# Minibinder replacements against a bacterial transcriptional regulator

The target is a bacterial transcriptional regulator: MERLYLVLQSQITELFEAGKVKEVTIERVSLKKWYPVFQIDDEQLGQIACSIRVNKEHELRTWADLRLLAEFLKDKCGVEECRLNLQSTEDSE

Starting binder: NNYEEIDVDEGISALLEIALQMLPYLTSEQLVETMELIRKVKSKKRKIKYINRMIKYYEGRDDNAVRELKEFLKEVQQ

In silico complex, binder last:
Amino acid sequence: MERLYLVLQSQITELFEAGKVKEVTIERVSLKKWYPVFQIDDEQLGQIACSIRVNKEHELRTWADLRLLAEFLKDKCGVEECRLNLQSTEDSE
Amino acid sequence: NNYEEIDVDEGISALLEIALQMLPYLTSEQLVETMELIRKVKSKKRKIKYINRMIKYYEGRDDNAVRELKEFLKEVQQ
């Protein structure tokens, strides 16, 4: 099972500037709870999936508004394109 | 001077932060690769800090990893 590692937004920017981010997918926990997944490819550590943590805490940062997440990815992370996975990880009730 | 020199080239700081979260799941090969990432860190003080954090994690969990990391620490300190 692939693990999701949590880093600061500034560290995502570092990985982009280093050319290590290969794919970005927006995932959905539930309605109005979205988060980005960055697929990292590194010669030393291999393939890594990561997302953004809340500053000072080790908790996944989520967005309620998909439009705001998209603007954040473009403006703060430098993302030019990404996939959108509409399937919720909390589909069962 | 002296902020710790930032090892931002090639995203080393970000990769090591990820690697430190990966410690419970690292393969033996990935442990070796993490040590190679640490070699790229420009600051000796920061190298030692990363190595000590890894040793602290593996103490009581993986004696082979601790031994390898302590040998690496001695190398870096020279």
């Amino acid at each position: 099972m692939e693990r999701l590692y949590l880093v600061l937004q500034s560290q995502i920017t570092e990985l982009f500037e280093a050319g290590k981010v290969k794919e970005v997918t927006i995932e959905r926990v539930s309605l109005k709870k979205w988060y980005p997944v960055f697929q990292i490819d590194d010669e030393q550590l291999g393939q890594i999936a990561c997302s953004i943590r809340v500053n000072k805490e080790h908790e996944l940062r989520t967005w309620a508004d998909l439009r705001l997440l998209a603007e954040f990815l473009k403006d703060k992370c430098g993302v030019e394109e990404c996939r959108l996975n509409l399937q919720s990880t909390e589909d069962s009730e | 001077n002296n902020y710790e020199e930032i090892d931002v080239d090639e995203g080393i700081s970000a990769l090591l932060e990820i690697a430190l979260q990966m410690l419970p799941y690292l393969t033996s090969e990935q442990l070796v690769e993490t040590m190679e990432l640490i070699r790229k860190v420009k600051s000796k003080k920061r190298k030692i800090k990363y190595i000590n954090r890894m040793i602290k994690y593996y103490e009581g969990r993986d004696d082979n990893a601790v031994r390898e990391l302590k040998e690496f620490l001695k190398e870096v300190q020279q």

All structures here are computed rather than measured, so read every effect on binding as a prediction.

## Helix 1 and its flanks

L15A+E17D, compared with the starting binder, is predicted to reduce affinity for the target. At the start, binder L15 nestles among target L15, K20, D42 and L45, while binder E17 rests against target Q11. Both replacements shorten helix 1 side chains and may give up packing, but the design has no reliable bound structure to confirm this. The starting binder remains the parent sequence.

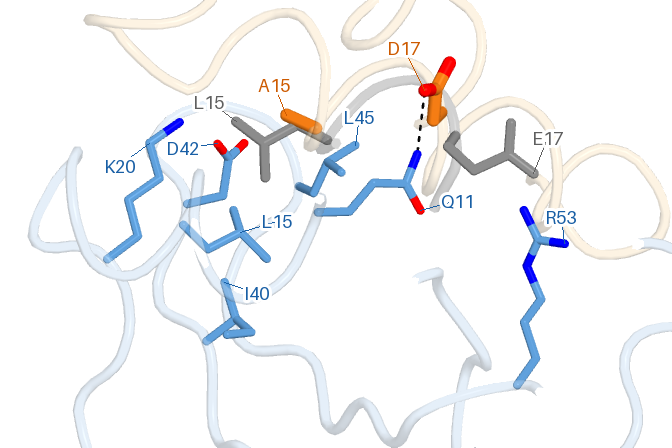
L15A+E17D near target Q11, L15, K20, D42 and L45, with old side chains in gray, new ones in orange and target residues in blue. Here and below, any dashes link polar atoms that lie close in one sampled model; the text counts only contacts that most of the models share.

The prediction for D7E is essentially unaltered binding to the target. Neither acidic side chain holds a lasting target contact from this binder loop, which probably explains why the extra methylene matters little. The replacement is not kept.

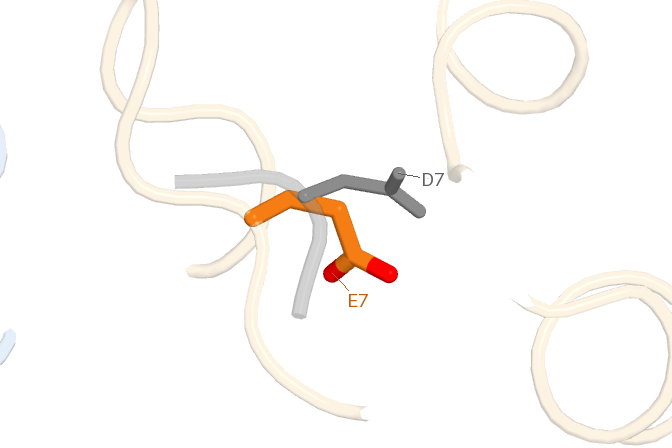
D7E, with no target residue close enough to be drawn.

The L15Y+E33D design's modeled affinity, compared with that of the parent sequence, is lower. Tyrosine may be too bulky for the site binder L15 fills, and aspartate may fall short of target Q44, which binder E33 reaches from helix 2. The design's placement is uncertain, so neither idea can be checked, and the parent stands.

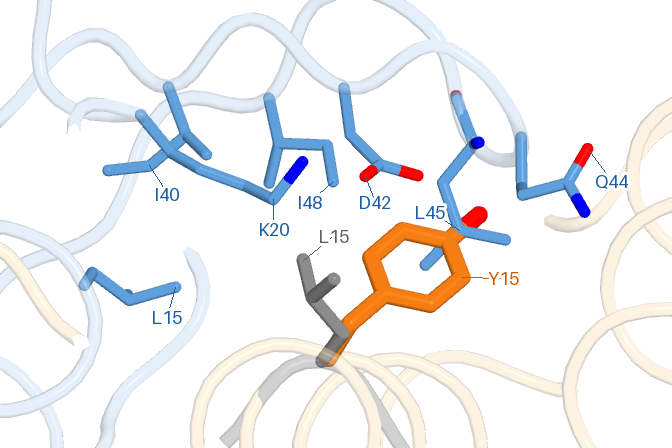
L15Y laid onto the parent's pose, among target L15, K20, D42, Q44 and L45.

With E17Y, affinity for the target is expected to increase. Where the glutamate meets only target Q11, the tyrosine also lies against target V7 and hydrogen-bonds to target R53. Its ring plausibly covers nonpolar surface that a carboxylate suits poorly, outweighing a lost contact between binder L15 and target K20. This design becomes the parent sequence.

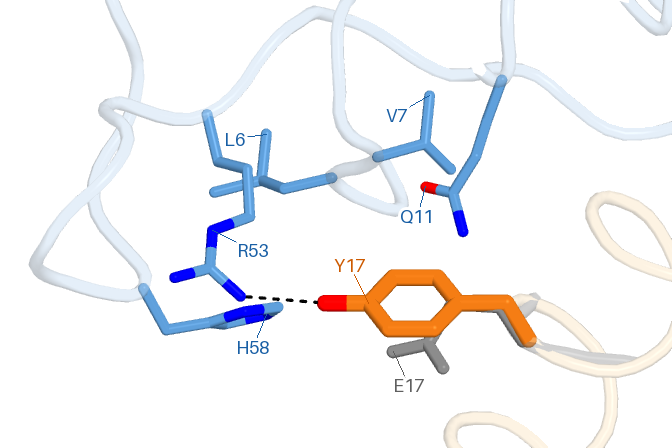
E17Y beside target V7, Q11, R53 and H58.

Grafting A14R onto the parent sequence greatly loosens its predicted grip on the target. Binder A14, early in helix 1, tucks against target Q11 and L15 and makes a backbone hydrogen bond to target E14. So close an approach probably leaves no room for arginine, and no dependable binding mode emerges. Alanine stays.

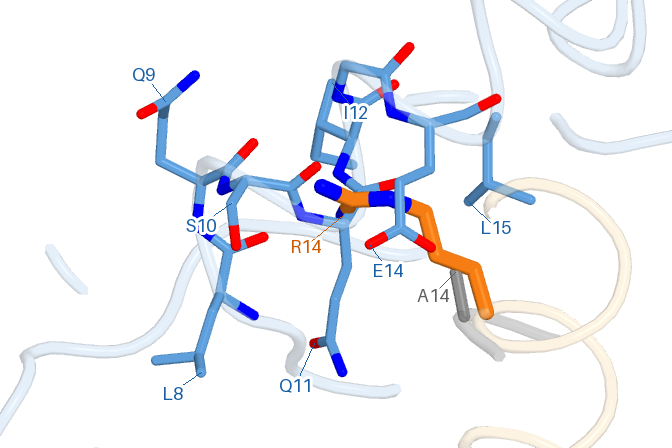
A14R laid onto the parent's pose, near target Q11, E14 and L15.

For the A14Q design, the forecast is that it binds the target much worse. Alanine's contacts with target Q11, E14 and L15 give way to an unsettled complex. Glutamine is neutral and fares poorly too, which suggests that size, more than charge, is the difficulty at binder position 14. The parent is unchanged.

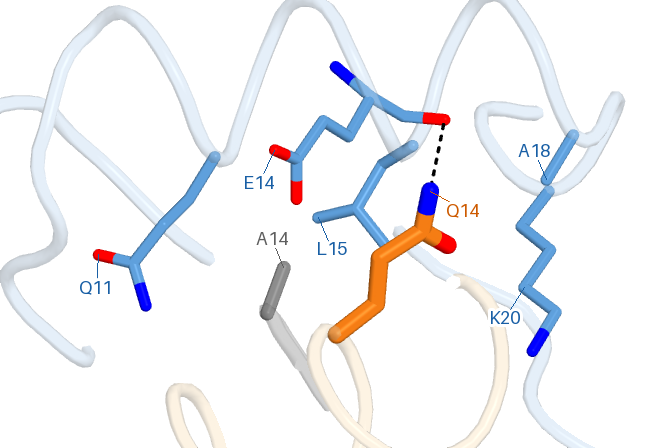
A14Q beside target Q11, E14, L15, A18 and K20.

Y17E+Q21D, compared with the parent sequence, is predicted to reduce affinity sharply. It removes the binder's ring from target V7 and Q11. It also replaces binder Q21, which leans on target Y5 and hydrogen-bonds to target H58 and the backbone of target L6. Aspartate is shorter and lacks the amide's donor group, so both replacements may contribute. The design cannot be placed with confidence and is dropped.

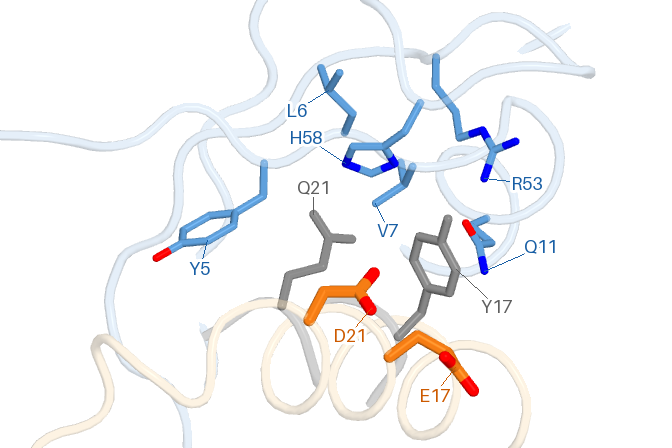
Y17E+Q21D laid onto the parent's pose, near target Y5, L6, V7, Q11, R53 and H58.

## Helix 2, the N-terminal loop and the ends of helix 1

The computed result for I6F+E33Y is improved binding to the target. Binder Y33 keeps the glutamate's contact with target Q44 and extends to target L45, a good nonpolar partner for a ring. Binder position 6 has no stable contact before or after.

Elsewhere, binder L15 regains target K20, binder Y17 adds a hydrogen bond to target H58, binder I18 trades target Y5 for C50, and binder L37 leaves target Q44 and L45. Y33 offers the more direct explanation, though neither replacement is tested alone. Both enter the parent sequence.

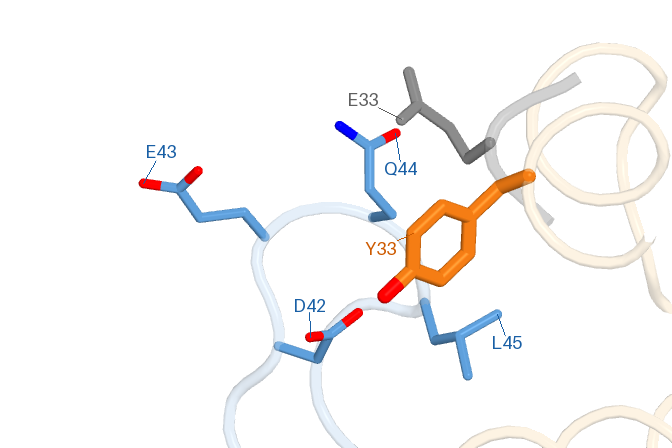
E33Y beside target D42, E43, Q44 and L45.

The Y17F+Y25I design's predicted affinity, compared with that of the parent sequence, is about the same. Binder F17 still covers target V7 and Q11, but without a hydroxyl it loses the hydrogen bonds to target R53 and H58. Binder Y25 contacts and hydrogen-bonds to target R3, whereas I25 only grazes target Y5. The binder shifts and its F6 gains a backbone hydrogen bond to target R53, perhaps offsetting the losses. Neither replacement is kept.

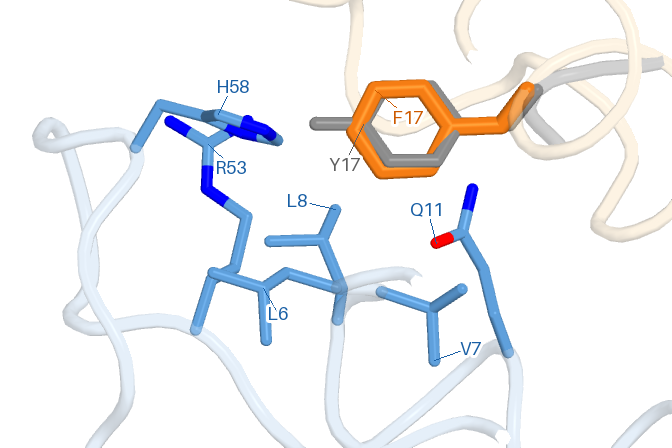
Y17F beside target V7, Q11, R53 and H58.

With I12R+M22Y, affinity for the target is expected to fall steeply. In the binder loop, I12 makes a backbone hydrogen bond to target E14, while R12 finds no steady partner. Binder Y22 meets target Y5 as the methionine does. Binder A19 loses target L45, although binder Q21 gains packing against target H58. These modest changes do not fully explain so large a drop, and the parent stands.

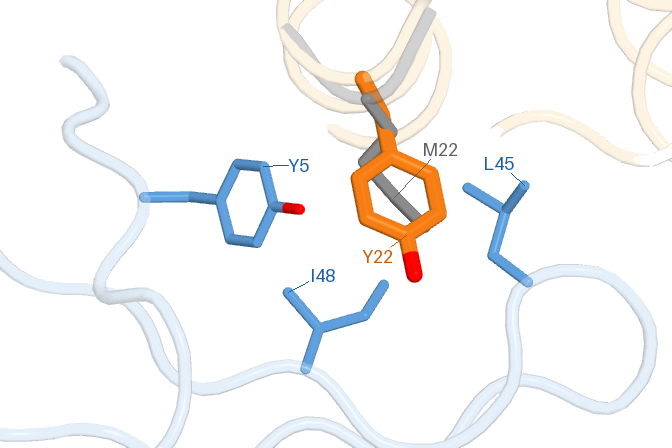
M22Y beside target Y5, L45 and I48.

Grafting A14K+Q30L onto the parent sequence severely loosens its modeled grip on the target. Lysine puts another long side chain where alanine fits closely. On helix 2, binder Q30 touches target L45 and hydrogen-bonds to the backbone of target Q44, a bond leucine's side chain cannot make. With no trustworthy complex, and crowding at position 14 a likely cause in itself, the cost of Q30L is unknown. Both are discarded.

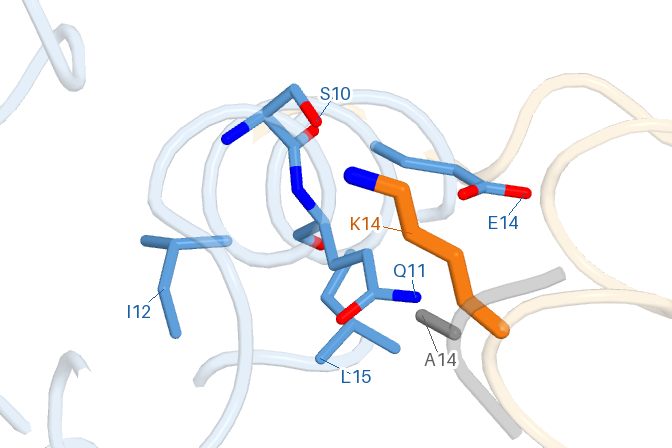
A14K laid onto the parent's pose, near target Q11, E14 and L15.

For the I12M+Y25L design, the prediction is that it binds the target better. The backbone hydrogen bond from binder position 12 moves from target E14 to Q11, and binder L25 gives up target R3 to brush target Y5. The gains appear elsewhere: binder D7 forms a salt bridge with target R53, binder V8 meets target L8, and binder Q30 hydrogen-bonds to the backbone of target L45. The pair may help the loop and helix 2 settle against the target, and both join the parent sequence.

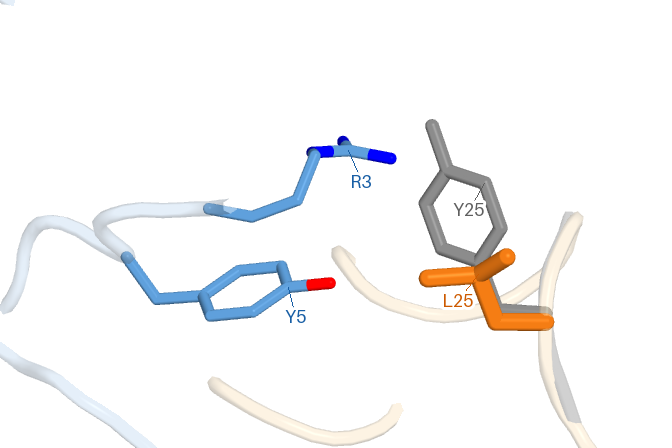
Y25L near target R3 and Y5.

## The nonpolar face of helix 1

L15N+Y33Q, compared with the parent sequence, is predicted to reduce affinity greatly. Binder N15 hydrogen-bonds to target K20, D42 and Q44 and still touches target L45, but loses the leucine's contact with target L15. Binder Q33 retains only target Q44. Binder A19 and Q30 also stop packing against target L45, though binder I18 picks it up. New polar bonds, which compete with water, apparently cannot repay the lost nonpolar burial. The parent stays.

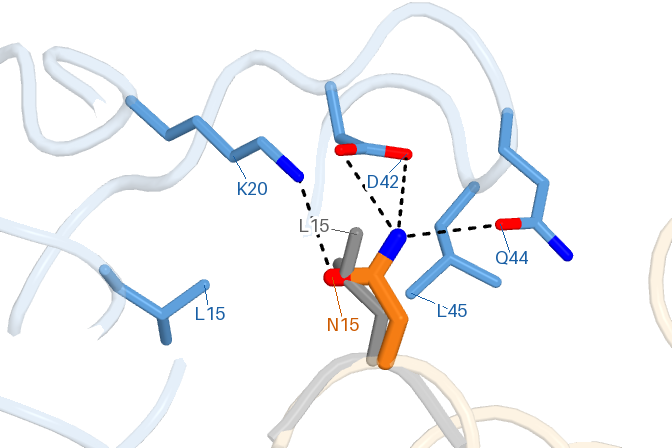
L15N among target L15, K20, D42, Q44 and L45.

The modeled outcome for M12Y+L15G is badly impaired binding to the target. Binder Y12 loses the backbone hydrogen bond to target Q11, and binder G15 keeps just a faint contact with target L45, which binder I18 now reaches. Glycine vacates the leucine's site and may also destabilize helix 1, although the loop replacement could share the blame. Neither is carried forward.

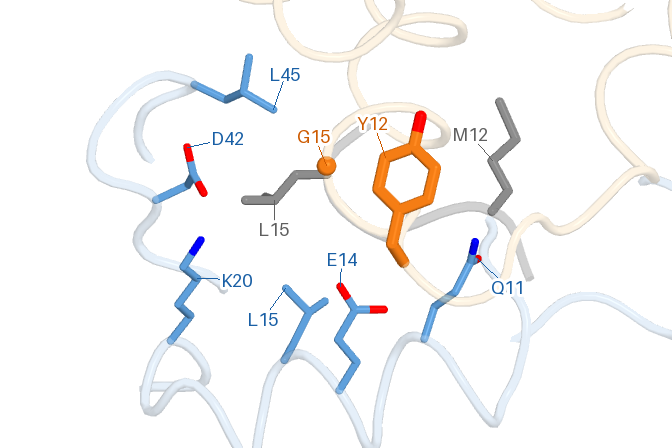
M12Y+L15G near target Q11, E14, L15, K20, D42 and L45.

The L15Y+A19F design's computed affinity, compared with that of the parent sequence, is far lower. Binder Y15 exchanges target K20 for Q44 and hydrogen-bonds to target D42, while binder F19 adds target Q44 to alanine's contact with target L45. Binder I18 moves from target C50 to L45, binder Q21 gains packing against target H58, and binder Q30 loses its hold on target L45. The rings may win their contacts by displacing their neighbors. The design is set aside.

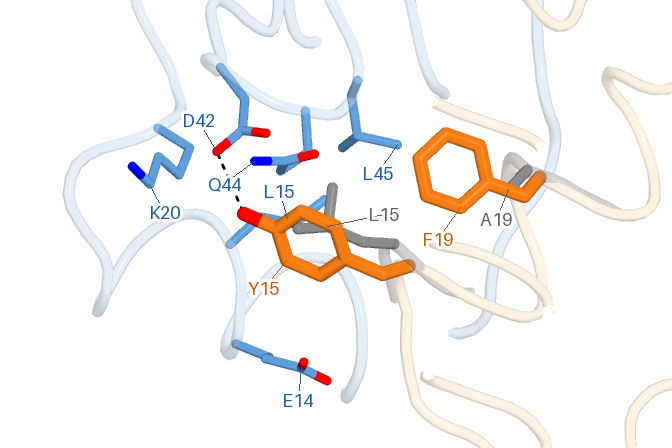
L15Y+A19F beside target L15, K20, D42, Q44 and L45.

With M22L+L25P, affinity for the target is expected to decrease greatly. Binder M22 spans target Y5 and I48, whereas the shorter, branched leucine holds neither. Binder P25 loses the light touch on target Y5 and, lacking a backbone NH, may distort helix 1. New contacts from binder E5 to target H58 and binder L23 to target R3 do not appear to compensate. The parent sequence is retained.

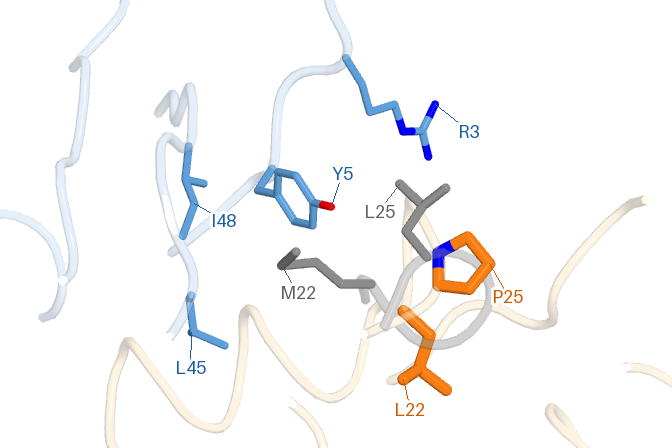
M22L+L25P near target R3, Y5, L45 and I48.

## The whole interface

The best design overall carries I6F+I12M+E17Y+Y25L+E33Y. Its interface is modeled with confidence, and it is predicted to bind far better than the starting binder.

Its sequence is: NNYEEFDVDEGMSALLYIALQMLPLLTSEQLVYTMELIRKVKSKKRKIKYINRMIKYYEGRDDNAVRELKEFLKEVQQ

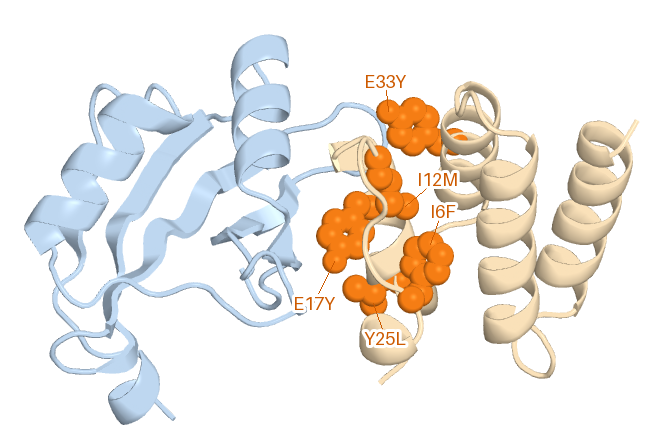
The final complex, with the target in pale blue, the binder in pale orange and side chains that differ from the start as orange spheres.

The predictions favor a closely fitted, mostly nonpolar face on binder helix 1. Position 14 suits a small alanine against target Q11 and L15, and position 15 suits leucine between target L15 and L45. Position 17 benefits from an aromatic ring over target V7 and Q11, with a hydroxyl that bonds to target R53 and H58 but may be dispensable. Binder I18, A19 and M22 extend this face across target Y5, V7, L45, I48 and C50, although I18 is never varied.

Around that face, the favored design uses amides to reach the target backbone, from binder Q21 to target L6 and from binder Q30 to target Q44 and L45. Binder Y33 covers that same stretch of Q44 and L45, and binder D7 pairs with target R53. Support for binder F6, M12, L25 and Y33 comes only from paired replacements.

The predictions most clearly disfavor long side chains at binder position 14. On the weaker evidence of pairs, they also advise against tiny, polar or aromatic residues at 15, a ring at 19, aspartate at 21, replacing the methionine at 22, and glycine or proline within helix 1. Above all, they favor keeping the nonpolar fit intact over trading it for extra hydrogen bonds.